# Fitting a minibinder to a putative adenylate kinase

The site on this putative adenylate kinase posed a mixed chemical problem. Its helices presented a greasy patch of isoleucine and phenylalanine side chains bordered by glutamates and lysines, while a nearby strand offered backbone hydrogen bonds. A binder had to cover the nonpolar surface without stranding the charges around it. All structures and binding effects described here were predicted by computation, and none was measured.

Target sequence: MKVIIITGSVGTGKTTIAKKLAKRLKFKYLDVNKLISKYKLAEGYDRKRKTKIVDEEKLSKKLMQIIKSSKNSLVIDSHLSHFLPKEYVDLCIVTKCNIKTLKKRLKKRKYSEEKIQENLQAEIFDIILIEAKENNHNIYVIETDKRYNLNKIKTEITL

Starting sequence of the 63-residue minibinder: LKGFKNMKKEEFEEIVEKLREIINKLADGEDEEEAAEEFEKIAGNSRLRLWVFRRQFGVKRRF

Backbone model:
Amino acid sequence: MKVIIITGSVGTGKTTIAKKLAKRLKFKYLDVNKLISKYKLAEGYDRKRKTKIVDEEKLSKKLMQIIKSSKNSLVIDSHLSHFLPKEYVDLCIVTKCNIKTLKKRLKKRKYSEEKIQENLQAEIFDIILIEAKENNHNIYVIETDKRYNLNKIKTEITL
Amino acid sequence: LKGFKNMKKEEFEEIVEKLREIINKLADGEDEEEAAEEFEKIAGNSRLRLWVFRRQFGVKRRF
């Protein structure tokens, strides 16, 4: 049983990669947004940004329970998934996107101006990749504004 | 690496102001190569980058 996490800044293409990869590998796709609703993991709501507030520790504990009980290999789609302990994760994919393309994608999502700016800043600072490295994950970077080859992922996960 | 957590208030505020200018250039696509080089000079250290980000630019973990 193998676990791939797909993380990256909001808007960098995580869901597209996660769904394609789950289909190719015949892994179960895990939508963390649905998990948050199903298990009522939201601790509050930010009215200014119109978003749910989720504690990454509580989310990670729930994901660990799901991984321990899963008979299927998993693709976990969340910009908070890299806070999972490394022993639960076989491969950490970090999606990245150039700032011009990311700005266009975020504007289409009708996010508040503050949320757009915060997500752009997080990508500029490269925060997700740094956090994934601090958690000692086996990292593979995909730049979704460029050409990429998912067959190389199959090689990384079987090694 | 050394002593950035012990930085004087005025020195920290100057760094944050410089980073805001650089970030605006990167977000608007202005002088991207120069702005990226300036960003790396100021915030190339990953520990410093996280520390500054979480204090002045941070995004709460929201969905």
């Amino acid at each position: 049983m193998k676990v791939i996490i797909i993380t990256g800044s909001v808007g960098t293409g995580k869901t597209t990669i996660a769904k394609k990869l789950a289909k190719r590998l015949k892994f179960k796709y895990l939508d963390v947004n649905k998990l948050i609703s199903k298990y009522k993991l939201a601790e509050g709501y930010d009215r200014k940004r119109k978003t749910k507030i989720v504690d990454e520790e509580k989310l990670s504990k729930k994901l660990m329970q799901i991984i321990k009980s899963s008979k299927n290999s998993l693709v976990i789609d969340s910009h908070l998934s890299h806070f999972l302990p490394k022993e639960y994760v076989d491969l950490c994919i970090v999606t990245k996107c150039n700032i011009k393309t990311l700005k266009k994608r975020l504007k289409k999502r009708k996010y508040s101006e503050e949320k757009i700016q915060e997500n752009l800043q997080a990508e500029i600072f490269d925060i997700i990749l740094i956090e994934a490295k601090e958690n000692n994950h086996n990292i593979y970077v995909i730049e979704t504004d460029k050409r990429y080859n998912l067959n190389k992922i199959k090689t990384e996960i079987t090694l | 690496l050394k002593g950035f957590k012990n930085m004087k208030k005025e020195e920290f505020e100057e760094i944050v102001e410089k980073l805001r200018e650089i970030i605006n250039k990167l977000a608007d696509g202005e002088d991207e190569e120069e702005a990226a080089e300036e960003f790396e000079k100021i915030a190339g250290n990953s520990r410093l980058r996280l520390w500054v980000f979480r204090r002045q630019f941070g995004v709460k973990r929201r969905f």

In the starting model, binder helices 2 and 4 lay against target I124, F125, I127 and I130, and the binder's C-terminal strand paired with the backbone of target K52. Each mutant was built on the current lead, meaning the best design so far, and compared with it. All substitutions were in the binder.

## Helix 2 and the terminal strand

A27W and R62W placed tryptophans where A27 had made a backbone hydrogen bond to target K103 and R62 had rested on target I53. The model predicted essentially unaltered binding, so the starting design remained the current lead. W27 kept the hydrogen bond and touched target K103, E113, I116, Q117 and L120. W62 lay against target R49, T51 and I53, with a backbone hydrogen bond to target H79. However, the salt bridge from binder D28 to target K103 disappeared, which may have offset the added packing.

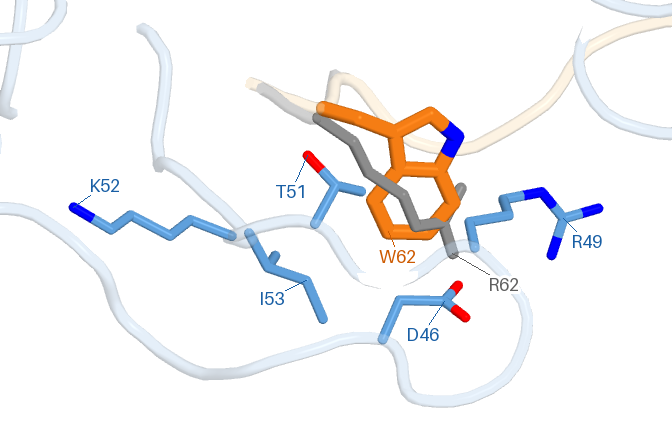
R62W is shown near target D46, R49, T51, K52 and I53, with the old side chain gray, the new one orange and target residues blue. In every panel, a dashed line is a polar contact in that particular model; the text follows the consensus of the predictions, so the two can differ.

L26F enlarged a helix 2 leucine that touched target I124. This mutant was predicted to be affinity-enhancing and became the current lead. F26 still met target I124, but its neighbors shifted: binder L19 reached target F125, binder I23 exchanged target F125 for L120 and Q121, and binder A27 lost its hydrogen bond. The ring may have helped by changing how the helix sat on the patch.

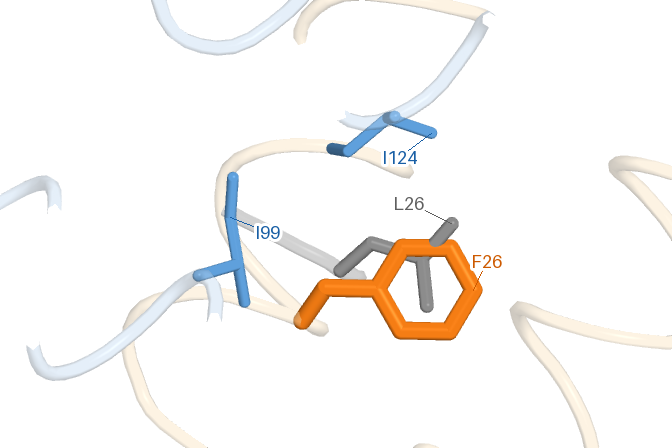
L26F is shown beside target I99 and I124.

## The polar rim and the strand

R20L and F57H replaced an arginine lying against target Q117 and a phenylalanine lying against target E118. Computed against the current lead, the outcome was strongly negative for binding. L20 only grazed target Q121, while H57 stayed on target E118 and formed a hydrogen bond to Q121. A new hydrogen bond often gains little, because both partners must first give up water. Either substitution could have caused the loss.

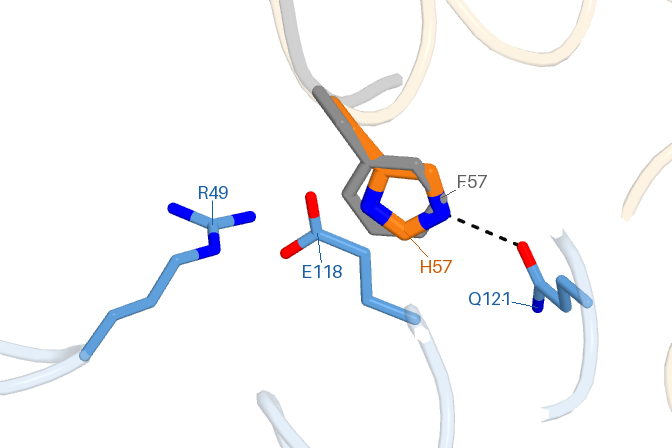
F57H is shown with target R49, E118 and Q121.

I15L and R62K were both conservative. I15 had no persistent target contact, whereas R62 in the current lead touched target D46 and T51, formed a salt bridge with D46 and sat near the like charge of target R49. Relative to the current lead, the mutant was expected to bind about the same, and it was not kept. L15 likewise found no steady partner. K62 touched target D46, R49 and I53 and retained the backbone hydrogen bond to target H79. It lacked the salt bridge, which suggested that this charge pair contributed little.

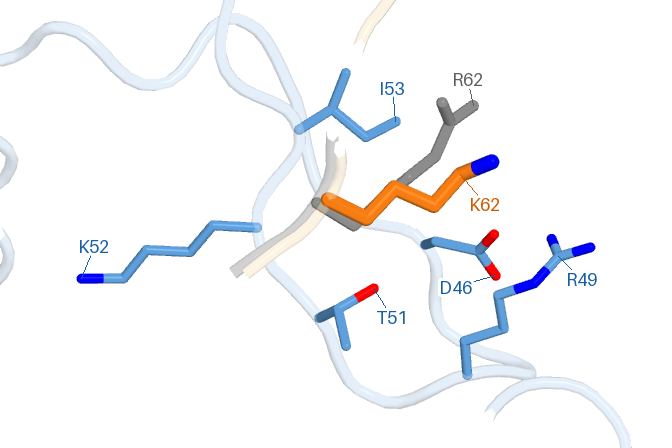
R62K is shown among target D46, R49, T51, K52 and I53.

## Along helix 4 and its flanks

L19V shortened a side chain touching target F125, and L50H replaced a leucine nestled against target I127, I130 and E131. The model predicted impaired binding. V19 reached target Q121 and F125, while H50 hydrogen-bonded to target E131 but left I130. The salt bridges from binder D28 to target K103 and from binder K60 to target E43 were also lost. A polar ring plausibly suited the isoleucines less well than leucine had, although the valine may have shared the blame.

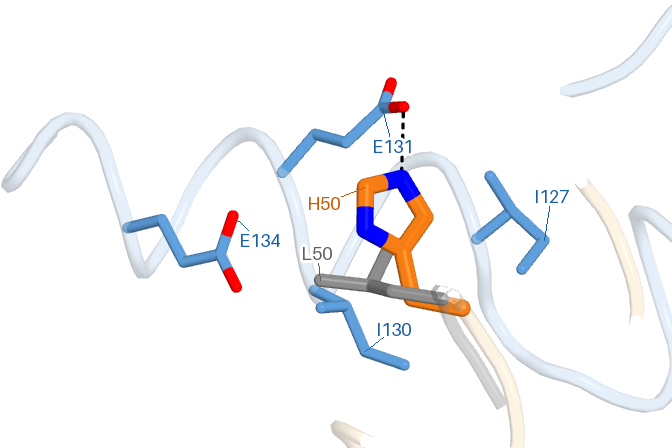
L50H is shown against target I127, I130, E131 and E134.

S46W put the largest side chain where a small serine had touched target I130. The mutant was predicted to be sharply affinity-lowering. W46 contacted target I130 and E134, and binder F26 gained target I99, so the contacts alone did not explain the drop. One possibility was that a rigid, bulky ring fitted this spot only with strain.

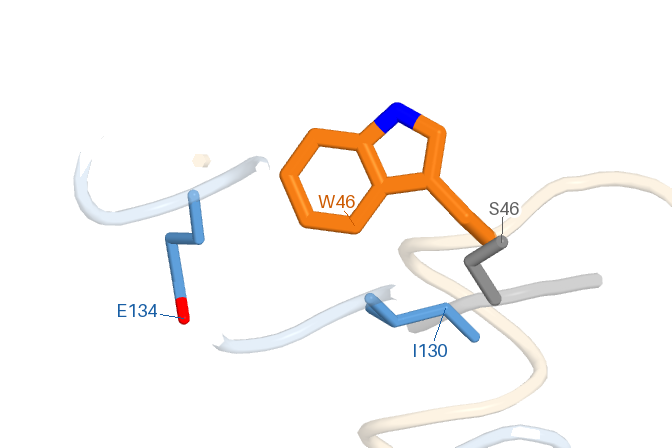
S46W is shown next to target I130 and E134.

F57I and R62Y changed the ring resting on target E118 and the arginine paired with target D46. The computed outcome against the current lead was negative for binding. I57 still touched target E118, and Y62 lay on target D46, R49 and I53. The salt bridge to target D46 was gone, as was the one from binder K60 to target E43. Lost charge pairing or the loss of a flat ring at position 57 could each have contributed.

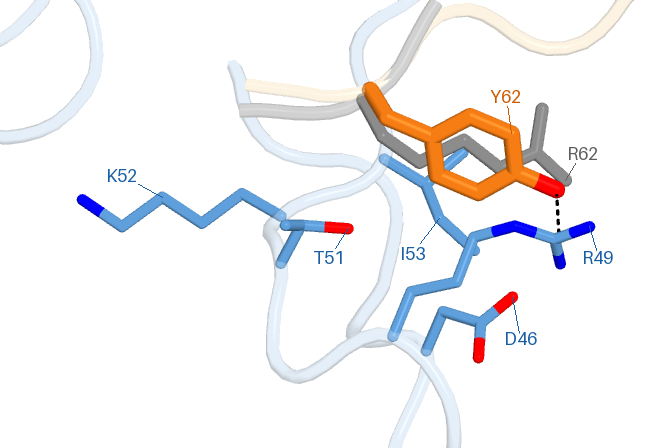
R62Y is shown with target D46, R49, T51, K52 and I53.

S46F exchanged the serine beside target I130 for phenylalanine. Relative to the current lead, it was expected to bind far worse. The mutant could not be placed reliably on the target, so there were no new contacts to interpret. Together with the tryptophan result, this suggested that position 46 tolerated large aromatic groups poorly.

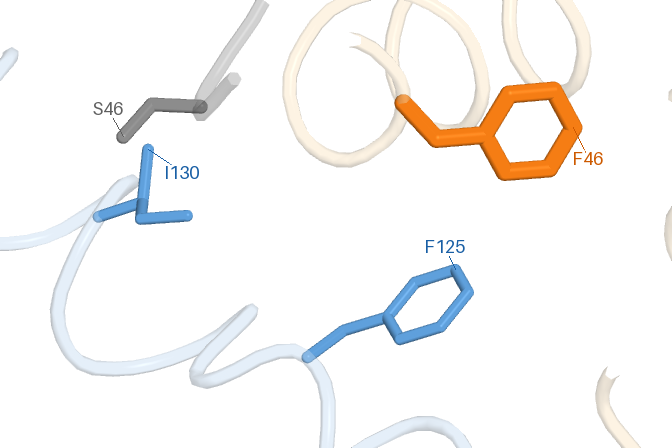
S46F is shown laid onto the earlier design's pose, near target F125 and I130.

F57K and R62W again replaced the residues facing target E118 and D46, respectively. The model predicted severely impaired binding. K57 formed a salt bridge with target E118 but also came close to the positive charge of target R49. W62 hydrogen-bonded to target D46 and rested on target R49 and T51. Because R62W had earlier appeared in a neutral pair, suspicion fell on the lysine, which gave up aromatic surface and introduced repulsion, but its effect was not isolated.

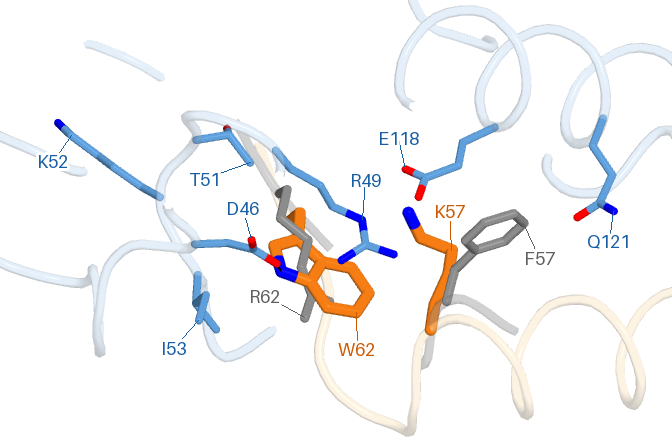
R62W and F57K are shown with target D46, R49, T51, I53, E118 and Q121.

## Around target Q121 and F125

N24Y altered an asparagine that only brushed target Q117, and F53M replaced a ring surrounded by target E118, Q121, A122, F125 and I127. This mutant was predicted to be strongly affinity-lowering. No dependable bound arrangement emerged. Flexible methionine may have been a poor substitute for so well enclosed a ring, though an effect of the tyrosine could not be excluded.

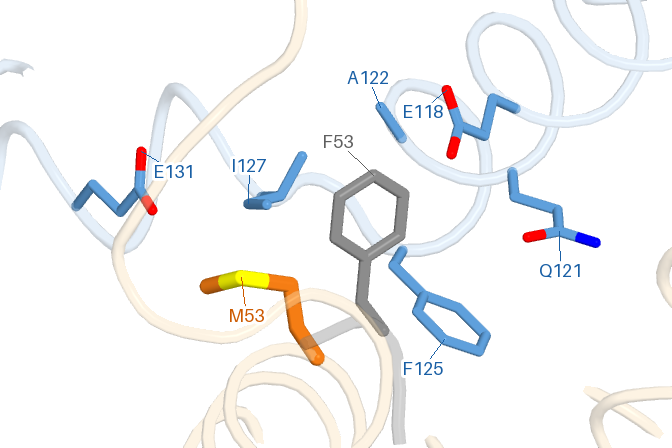
F53M is shown among target E118, Q121, A122, F125, I127 and E131.

L19I reshaped the leucine on target F125, while Q56S shortened a glutamine that hydrogen-bonded to target Q121. Computed against the current lead, the result was strongly negative for binding. I19 touched target Q121 and F125, but S56 scarcely reached Q121, and binder D28 lost its salt bridge to target K103. Serine was probably too short to keep the hydrogen bond. Isoleucine, which like valine branches near the backbone and favors helices less than leucine does, may have added to the cost.

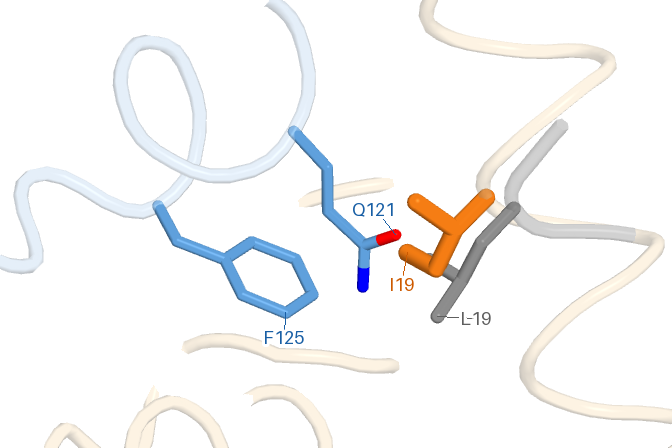
L19I is shown beside target Q121 and F125.

R49I replaced the binder's own R49, which lay along target F125 and I130 and donated a hydrogen bond to the backbone of F125. Relative to the current lead, the mutant was expected to bind much worse. Its position on the target was uncertain. Arginine had apparently done two jobs, packing with its long stem and hydrogen-bonding with its tip, and isoleucine offered neither the reach nor the donor.

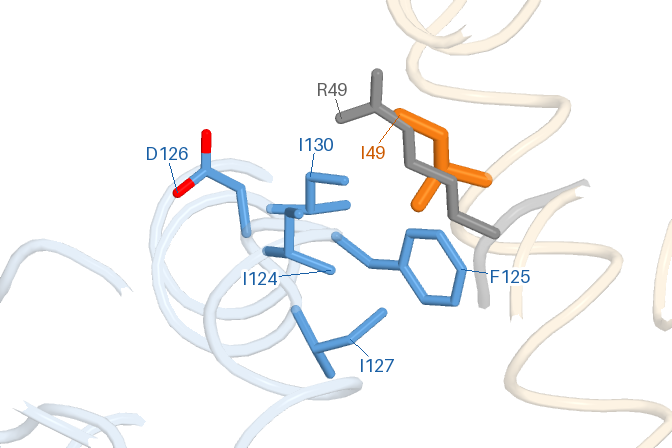
Binder R49I is shown with target I124, F125, D126, I127 and I130.

F53I changed only the ring enclosed by target E118, Q121, A122, F125 and I127. The model predicted greatly impaired binding and gave no trustworthy placement. As a single substitution, it indicated that being hydrophobic was insufficient here. The size and flat shape of phenylalanine probably mattered too.

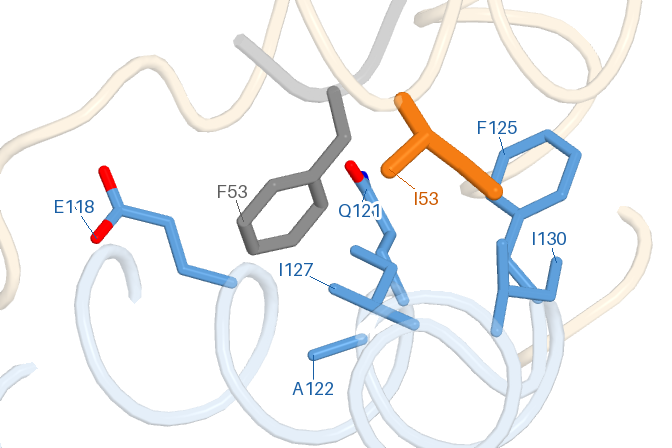
F53I is shown amid target E118, Q121, A122, F125, I127 and I130.

R20V and F53I combined that same replacement with a valine in place of the arginine touching target Q117. The pair was predicted to be heavily affinity-lowering, again without a reliable complex. Losing the ring at position 53 could have accounted for this, so little could be inferred about position 20.

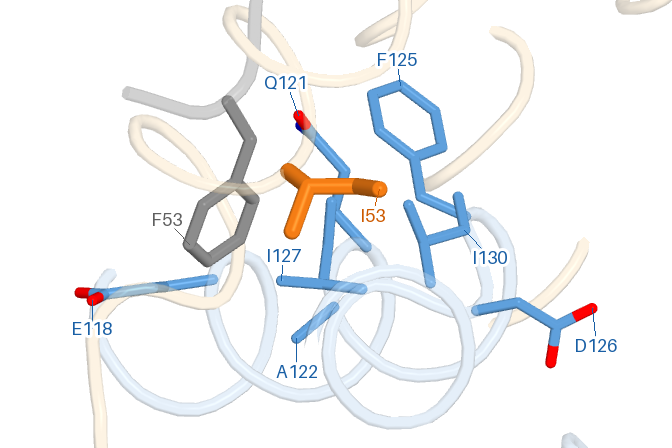
F53I is shown with the mutant laid onto the earlier design's pose, near target E118, Q121, A122, F125 and I127.

## The two ends of helix 4

I15L and S46E changed an isoleucine with no lasting target contact and the serine on target I130. Computed against the current lead, the outcome was positive for binding, and both substitutions were carried forward. L15 still had no steady partner. E46 kept the contact with target I130 and added a salt bridge to target K133, although some packing was lost, including that of binder F53 on target F125. The new charge pair was the likelier source of the gain, since I15L had earlier been part of a neutral mutant, but S46E was never tested alone.

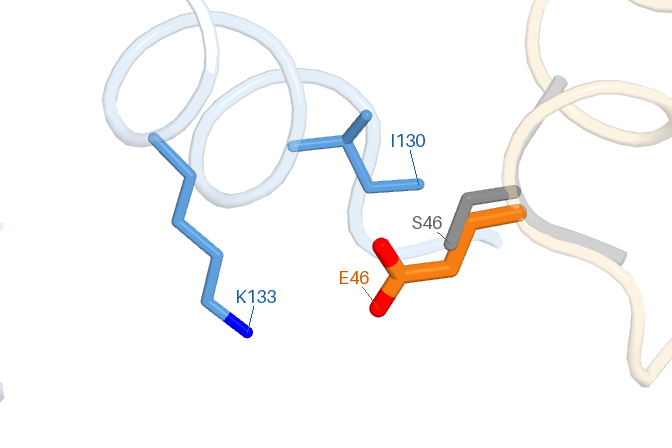
S46E is shown with target I130 and K133.

F26L restored leucine where phenylalanine touched target I124, and F57Y added a hydroxyl to the ring on target E118. Relative to the current lead, this mutant was expected to bind better, and it took over as lead. Both residues kept their partners, while binder I23 lost target L120 and binder L50 lost target I130, so the contacts did not explain the gain. Tyrosine may have suited the polar rim while preserving a six-membered ring, but the two substitutions were not separated.

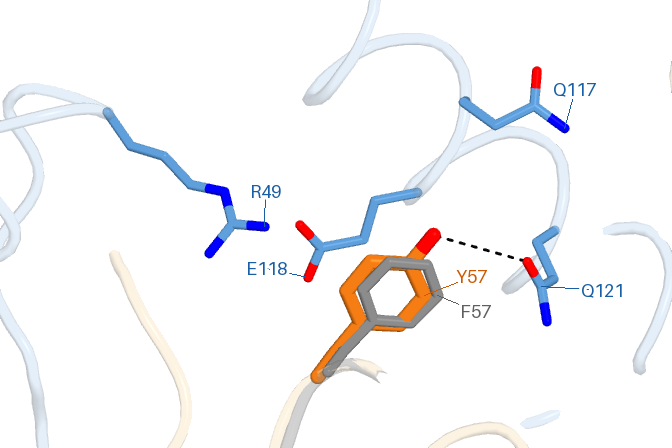
F57Y is shown near target R49, Q117, E118 and Q121.

## The whole interface

That last mutant was the best design overall. It differed from the start by I15L, S46E and F57Y, was predicted to bind far better, and had a confidently modelled interface.

Final sequence: LKGFKNMKKEEFEELVEKLREIINKLADGEDEEEAAEEFEKIAGNERLRLWVFRRQYGVKRRF

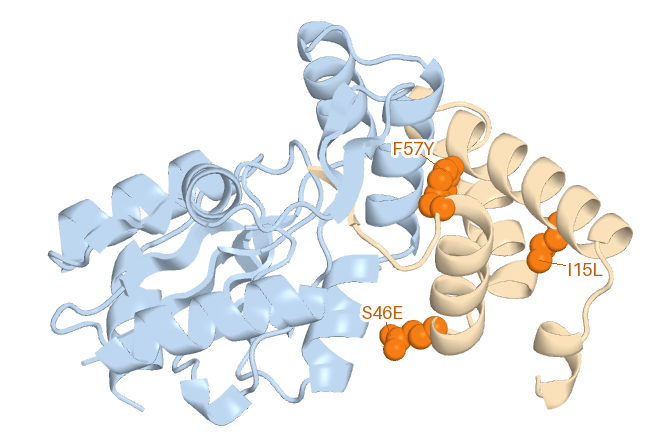
The final complex is shown with the target pale blue, the binder pale orange and the side chains that differ from the start as orange spheres.

The predictions favored a binder anchored by helix 4, with phenylalanine at position 53 against target A122 and I127 and arginine at 49 reaching the backbone of target F125. Binder L19, I23, F39, L50 and V52 completed the nonpolar cover, and both leucine and phenylalanine at 26 appeared in improved designs. At the rim, on the less direct evidence of paired substitutions, they favored glutamate at 46 facing target K133, glutamine at 56 reaching target Q121 and tyrosine at 57 on target E118. The terminal strand held on through backbone hydrogen bonds and the packing of binder F63, which was never varied, while position 62 seemed comparatively tolerant.

The predictions most clearly disfavored large aromatics at binder position 46 and isoleucine at 49 or 53. Paired substitutions also cast doubt on methionine at 53, histidine at 50, serine at 56, valine or isoleucine at 19, and histidine, isoleucine or lysine at 57. Extra contacts were no guarantee of better predicted binding, and the favored design kept its central residues intact while matching the polar groups around them.